The target is an Asn/Gln amidotransferase domain-containing protein from Zingiberales, possibly one domain of it.

Target sequence: MKLIVDPAAIEALVDKVLAANPKQLEQYRAGKTRLQGFFAGQVMKESKGKANPLVLNKILGVKLKGES

Starting minibinder sequence: MEIVKAKLTIEVEKNGKEYKVIRFFEVDKNNIEKGVIDKFKKEFEILRKKGYNPIAVVIDLDIDDDDFVNKLKLKLSVILYSLKAMQ

Here is the predicted structure of the unmutated complex.
């Protein structure tokens, strides 16, 4: 099994997971910051374990804070 | 021994249907990570032997440290997929 380390490929997986979980995203932005770990787990599930965990979590942190 | 209350949620699949398995347990505050990982590994083996396919995992801990909990959630997800690759 080969890890996905390309940031663009992982970013696409993160975008897909956030789009698929709008209720949880709303809850995160309302203050449930522990949902970041939930989203990370869903990215791992979507990639079938191939996404590099450090890269996906870094991208998640950026996306979840929003682009202000 | 000071304990921390924990909630482990494992998403599993069997015959095309998804379920959530929830376990409440306690871990030693001085050894939280090991206690949680050991419990998850035991639950993973039990579920696999019963024919379930674990696909996601989440841990919640009764502690005031969101960064620690989020990092442990990620680590459990990595362990889940490492264990599945050993099949």
């Amino acid at each position: 099994m080969k890890l996905i380390v390309d940031p663009a490929a992982i970013e696409a997986l993160v975008d897909k997971v956030l789009a698929a979980n709008p209720k949880q995203l709303e809850q995160y932005r309302a203050g449930k910051t522990r949902l970041q770990g939930f989203f990370a787990g869903q990215v791992m599930k979507e990639s079938k374990g191939k996404a590099n965990p450090l890269v996906l979590n870094k991208i998640l942190g950026v996306k979840l804070k929003g682009e202000s | 021994m000071e304990i921390v209350k924990a909630k482990l949620t494992i998403e599993v699949e069997k015959n095309g249907k998804e379920y959530k398995v929830i376990r409440f347990f306690e871990v030693d505050k001085n050894n939280i990570e090991k206690g949680v990982i050991d419990k998850f590994k035991k639950e993973f083996e039990i579920l696999r032997k019963k024919g379930y396919n674990p696909i996601a995992v989440v841990i919640d801990l009764d502690i005031d440290d969101d960064d620690f909990v989020n990092k442990l959630k990620l680590k459990l997800s990595v362990i889940l997929y490492s264990l599945k690759a050993m099949q």

All structures and binding effects here are computed estimates, untested by experiment.

Q: The binder's L74, on its second helix, rests against target P53 and N57, while its A85 grazes target M1. Does L74I/A85V make binding less effective?

A: Yes, it is predicted to be less effective. The variant has no reliable placement on the target. Both new residues are β-branched, which helices tend to dislike, and either could be responsible. The starting design remains the parent sequence, the best so far, on which each variant is built.

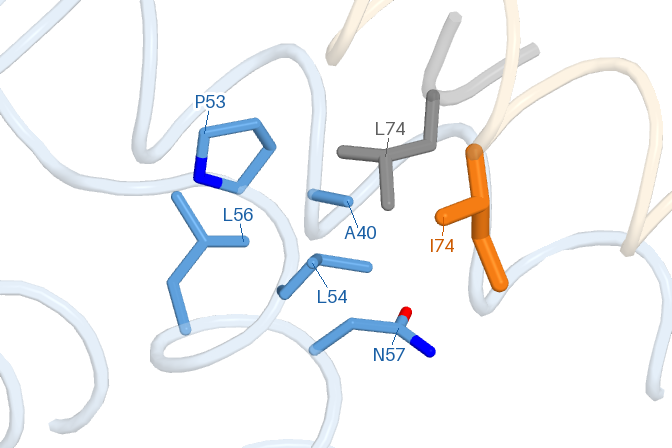
L74I near target A40, P53, L54, L56 and N57, with the old side chain gray, the new one orange and target residues blue. These views use one predicted model apiece and draw its polar contacts as dashes; a bond that most other predictions lack is treated as absent in the text.

Q: The binder's loop residue D64 only brushes target R34. Is D64R/L74P, which also changes the leucine against target P53 and N57, likely to harm binding?

A: Yes, the predicted harm is large, and the bound arrangement is uncertain. Proline may kink the helix, and arginine may repel target R34.

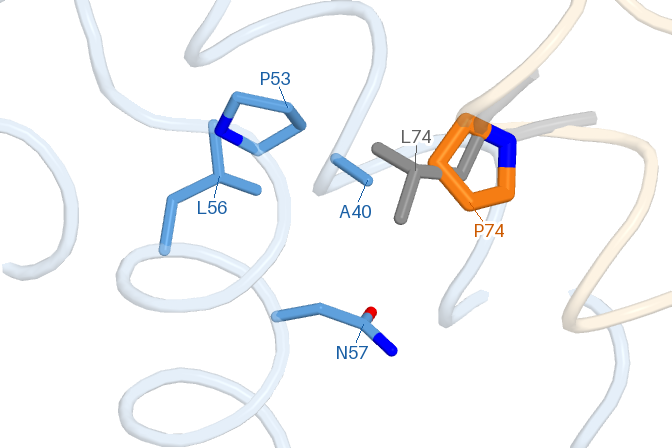
L74P overlaid on the parent's pose, near target A40, P53, L56 and N57.

Q: Binder D60, on the third strand, has no consistent target partner. Binder N70, on the second helix, hydrogen-bonds to the backbone of target T33 and G37 and leans on R34. Would D60V/N70I strengthen the grip?

A: No, the modeled grip is much weaker, with no dependable geometry. Isoleucine's side chain cannot form those hydrogen bonds, a plausible cause, though D60V may contribute.

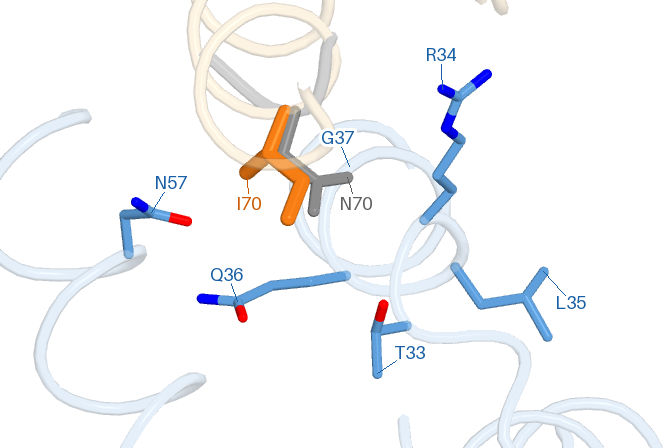
N70I overlaid on the parent's pose, near target T33 through G37 and N57.

Q: The binder's loop residue D65 makes glancing contact with target R34. Does D65E render the binder less effective?

A: Yes, predicted binding declines. Glutamate keeps both the negative charge and the faint contact, so the contacts do not explain the loss.

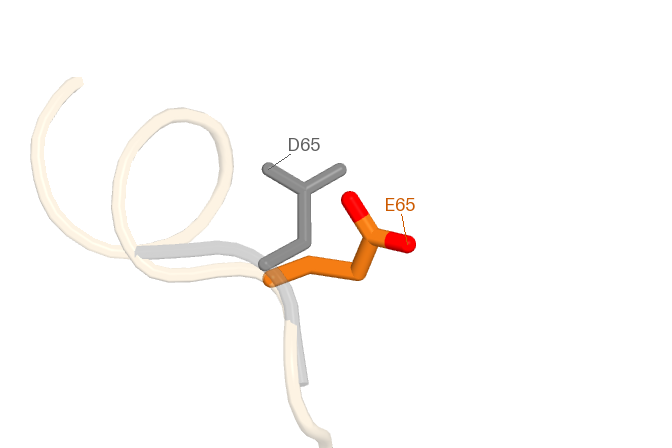
D65E, with no target residue near enough to draw.

Q: Binder L74 lies against target P53 and N57. Is L74M, which keeps the position hydrophobic, likely to be harmful?

A: Yes, it is predicted to be harmful, and its contacts cannot be assigned with confidence. Hydrophobicity alone seems insufficient here, and leucine's shape may fit better than a flexible, unbranched chain.

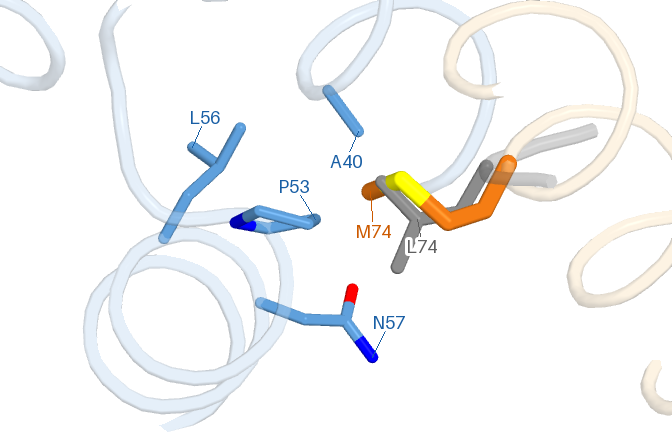
L74M beside target A40, P53, L56 and N57.

Q: On the binder's third strand, I55 sits against target K45. Would I55W tighten the hold on the target?

A: No, the computed hold weakens greatly, and no convincing complex emerges. The indole ring may be too bulky for the space beside that lysine.

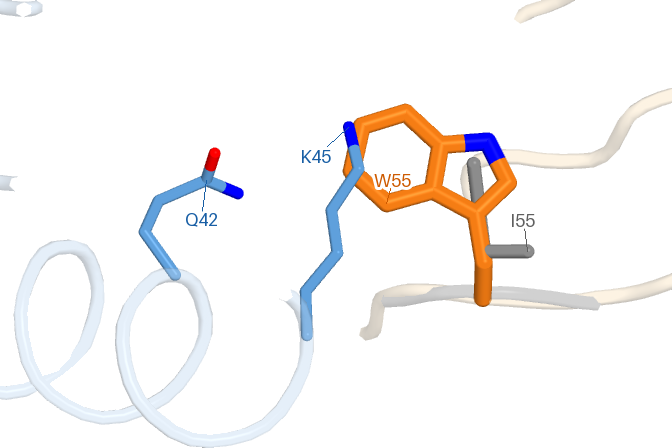
I55W overlaid on the parent's pose, near target Q42 and K45.

Q: Binder D65 skims target R34, while binder N70 touches that arginine and bonds to the backbone of target T33 and G37. Does D65R/N70Q make binding less effective?

A: Yes, far less effective by prediction, with no trustworthy placement. Glutamine keeps the amide but may carry it too far out, and the new arginine brings positive charge near target R34. Their effects cannot be separated.

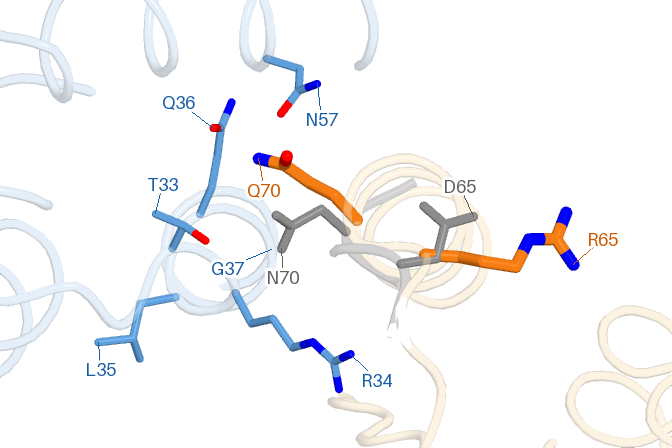
D65R/N70Q overlaid on the parent's pose, near target T33 through G37 and N57.

Q: Along the binder's third strand, I55 meets target K45 and V58 scarcely reaches target F38. Is I55S/V58N likely to hurt binding?

A: No, a large benefit is predicted, and this variant becomes the parent sequence. Binder S55 still touches target K45, now joined by binder A56, and N58 settles against target F38. A smaller residue at 55 may let the strand lie closer, which would fit the tryptophan result, but neither mutation can be credited alone.

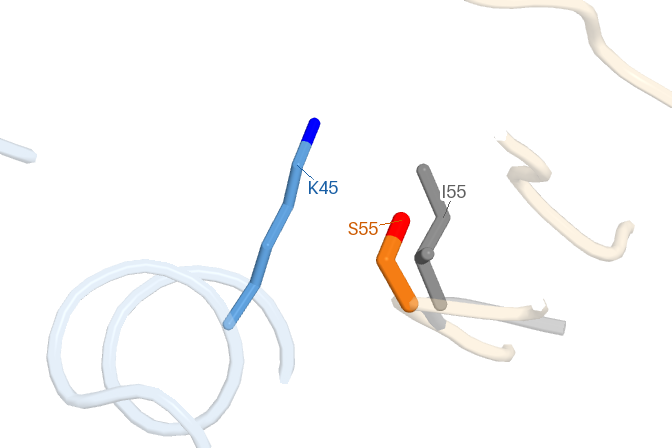
I55S beside target K45.

Q: On the binder's second helix, D66 hydrogen-bonds to target T33 and forms a salt bridge with target R34, against which both it and binder V69 rest. Would D66E/V69A strengthen the grip?

A: No, the predicted grip is far weaker, and the binder's position is unresolved. The longer acid may misalign the polar contacts, while alanine offers the arginine less surface to lie on.

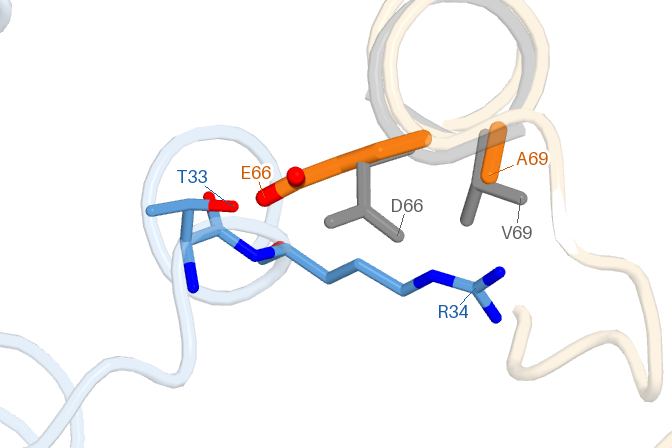
D66E/V69A overlaid on the parent's pose, near target T33 and R34.

Q: Binder L74 still contacts target P53 and N57. Does L74F leave the binder less effective?

A: Yes, modeled binding falls sharply. Phenylalanine touches the same residues, so the contacts alone give no explanation. Its broad, rigid ring may fit them less comfortably.

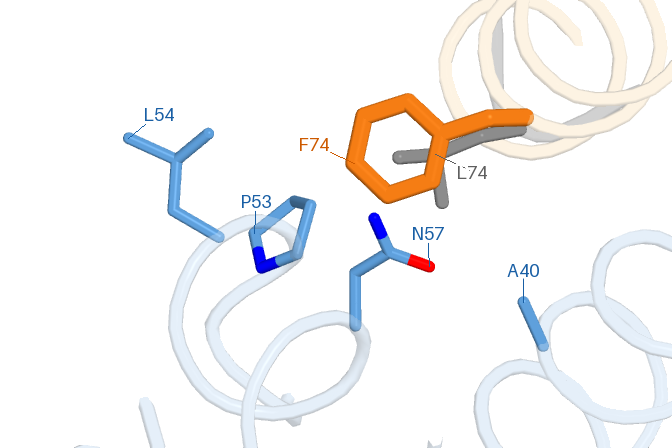
L74F beside target A40, P53, L54 and N57.

Q: Binder E18, on the second strand, forms a salt bridge with target K45, and binder L74 meets target P53 and N57. Is E18K/L74Q likely to be harmful?

A: Yes, it is expected to be very harmful, and no clear binding mode appears. The charge reversal probably turns attraction into repulsion, and glutamine may be too polar to stand in for leucine.

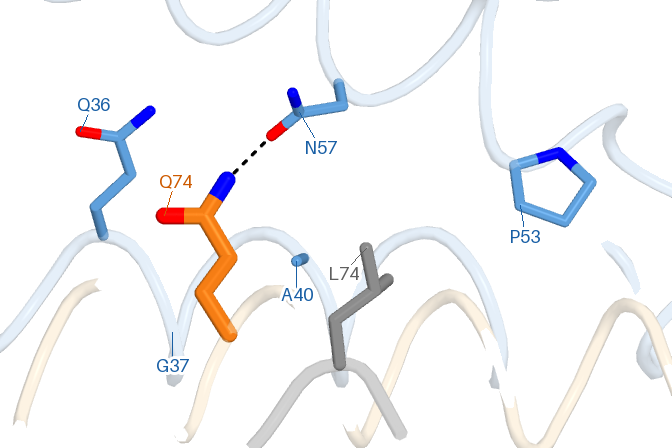
L74Q beside target Q36, G37, A40, P53 and N57.

Q: Would L74A, trimming the binder side chain that meets target P53 and N57, give a firmer grip?

A: No, the computed grip is much looser, with the placement in doubt. Alanine probably leaves empty space that leucine fills. Taken with methionine and phenylalanine, this suggests that both size and shape matter.

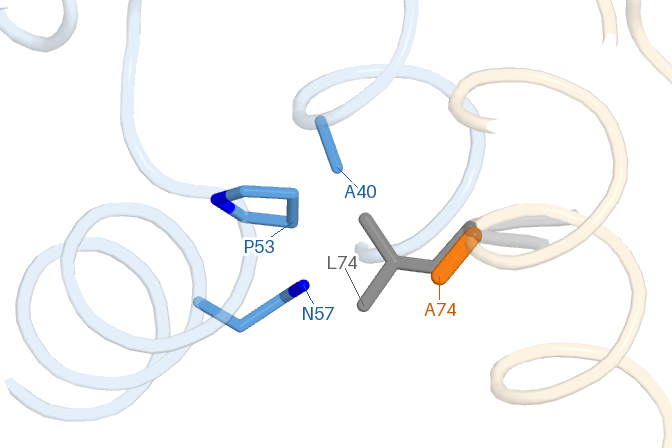
L74A beside target A40, P53 and N57.

Q: Binder K73, on the second helix, hydrogen-bonds to the backbone of target R34 and lies over target G37. Does K73A make binding less effective?

A: No, it is predicted to be more effective, and K73A joins I55S/V58N in the parent sequence. Alanine gives up the hydrogen bond but still covers target G37. Binder D60 gains a salt bridge with target R34, and binder N70 now touches target Q36. Removing a long, positive side chain near the arginine may free D60 to pair with it.

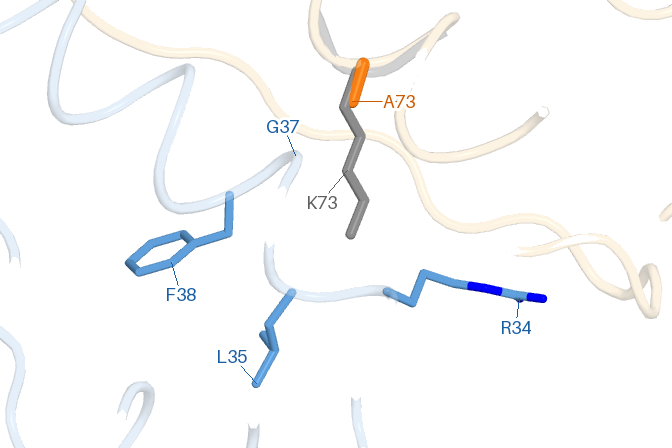
K73A beside target R34, L35, G37 and F38.

Q: Binder N70 bonds to the backbone of target T33 and G37 and touches R34 and Q36. Farther along the helix, binder V78 meets target P53. Is N70D/V78P likely to harm binding?

A: Yes, severe harm is predicted. Binder D70 only grazes the former partners, and A73 loses target G37, although P78 retains target P53 and L74 picks up target A40. Aspartate lacks asparagine's hydrogen-bond donor and proline may distort the helix, so either could loosen the fit.

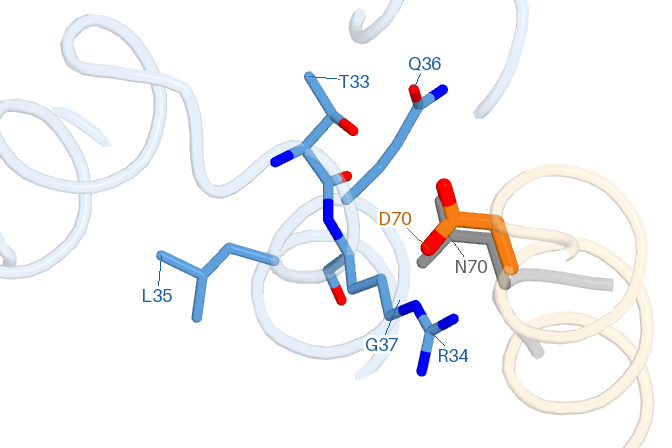
N70D beside target T33 through G37.

Q: Binder L61, on the third strand, hydrogen-bonds through its backbone to target R34. Would L61Y strengthen the hold?

A: No, the modeled hold weakens. The backbone bond survives, leaving the loss unexplained by contacts. Tyrosine may sit less well within the binder's own fold.

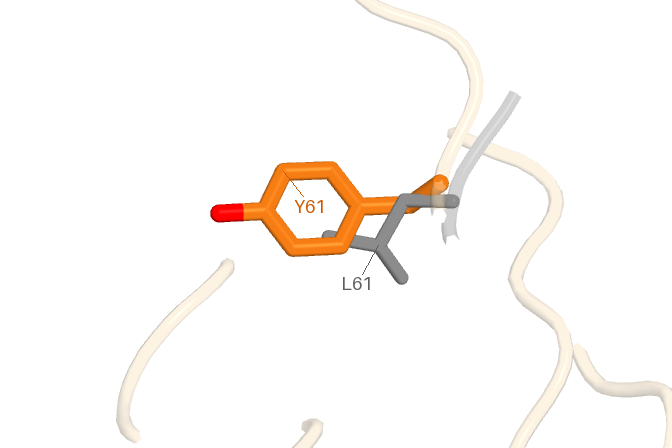
L61Y, with no target residue near enough to draw.

Q: Binder N70 nestles against target R34 and Q36 while bonding to the backbone of T33 and G37. Does N70F render the binder less effective?

A: Yes, predicted binding is poorer. The ring spreads over target Q36, G37, A40, N57 and L60, while binder N58 reaches target G37 and binder D60 presses against target R34. But the hydrogen bonds from position 70 disappear, as does the contact between binder A73 and target G37. The added surface apparently fails to repay those losses.

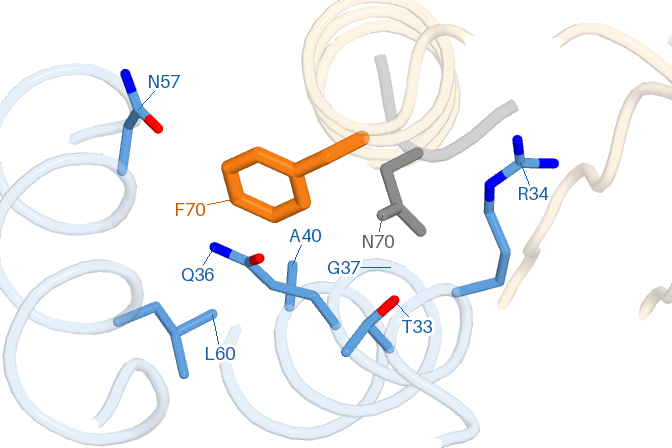
N70F beside target T33, R34, Q36, G37, A40, N57 and L60.

Q: In the parent sequence, binder D60 forms a salt bridge with target R34, and binder L74 rests on target N57. Is D60P/L74F likely to be harmful?

A: Yes, the computed harm is large, and the binder shifts. P60 has no steady partner, while F74 touches target P53, L54 and N57. Binder S55 slides from target K45 to K48, N58 leaves target F38, and N70 leaves target Q36. New contacts, of binder E11 against target K45 and binder L80 against target M44, do not compensate. L74F is already costly alone in an earlier parent sequence, and the lost salt bridge may add to that.

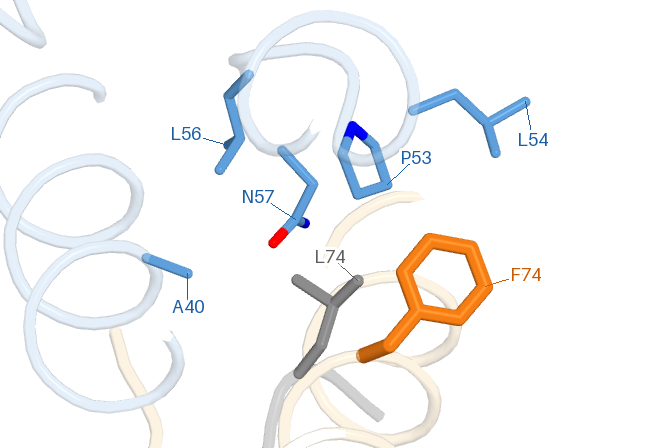
L74F beside target A40, P53, L54, L56 and N57.

Q: Binder N58 lies against target F38. Would N58P strengthen the grip?

A: No, the predicted grip weakens greatly. Proline makes no lasting target contact, and the binder moves. Its E11 loses the hydrogen bond to target Q42 and leans on K45, its S55 trades target K45 for K48, its A56 meets target M44, and its N70 leaves target Q36. Proline, with no backbone NH, probably distorts the strand.

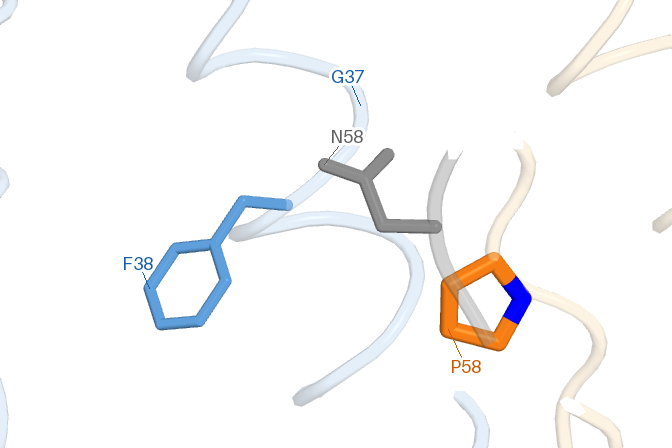
N58P beside target G37 and F38.

The best design overall is I55S/V58N/K73A, with a confidently modeled interface and far better predicted binding than the start.

Final sequence: MEIVKAKLTIEVEKNGKEYKVIRFFEVDKNNIEKGVIDKFKKEFEILRKKGYNPSAVNIDLDIDDDDFVNKLALKLSVILYSLKAMQ

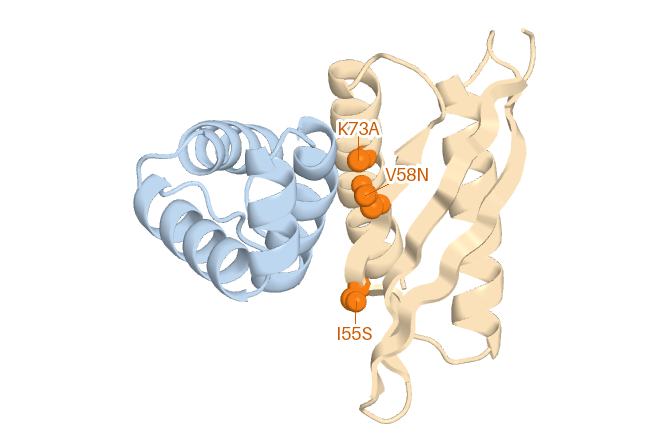
The final complex, with the target pale blue, the binder pale orange and the I55S/V58N/K73A side chains as orange spheres.

What does this target want from a binder? The predictions favor acidic partners for its R34 and K45. Target R34 is held by salt bridges from binder D60 and D66, hydrogen bonds from the backbone of L61 and I63, and the side chain of V69. Target K45 pairs with binder E11 and E18, and E11 also bonds to target Q42. On the binder's third strand, small S55 and polar N58 are favored together, lying against target K45 and F38 respectively.

Along the binder's second helix, the models prefer asparagine at 70 to bond with the target's backbone, alanine over lysine at 73 against target G37, and leucine at 74 over every replacement tried. Binder S77, V78 and Y81 cover target M44, P53, K48 and G49, though none is varied alone.

The predictions argue against bulky aromatics at binder positions 55, 61, 70 and 74, and against proline in the contacting strand. With less certainty, because those mutations come paired, they also disfavor proline in the helix and new positive charge near target R34 or K45. Even conservative changes such as D65E and L74M carry a predicted cost, so side-chain length and shape deserve as much care as charge and polarity.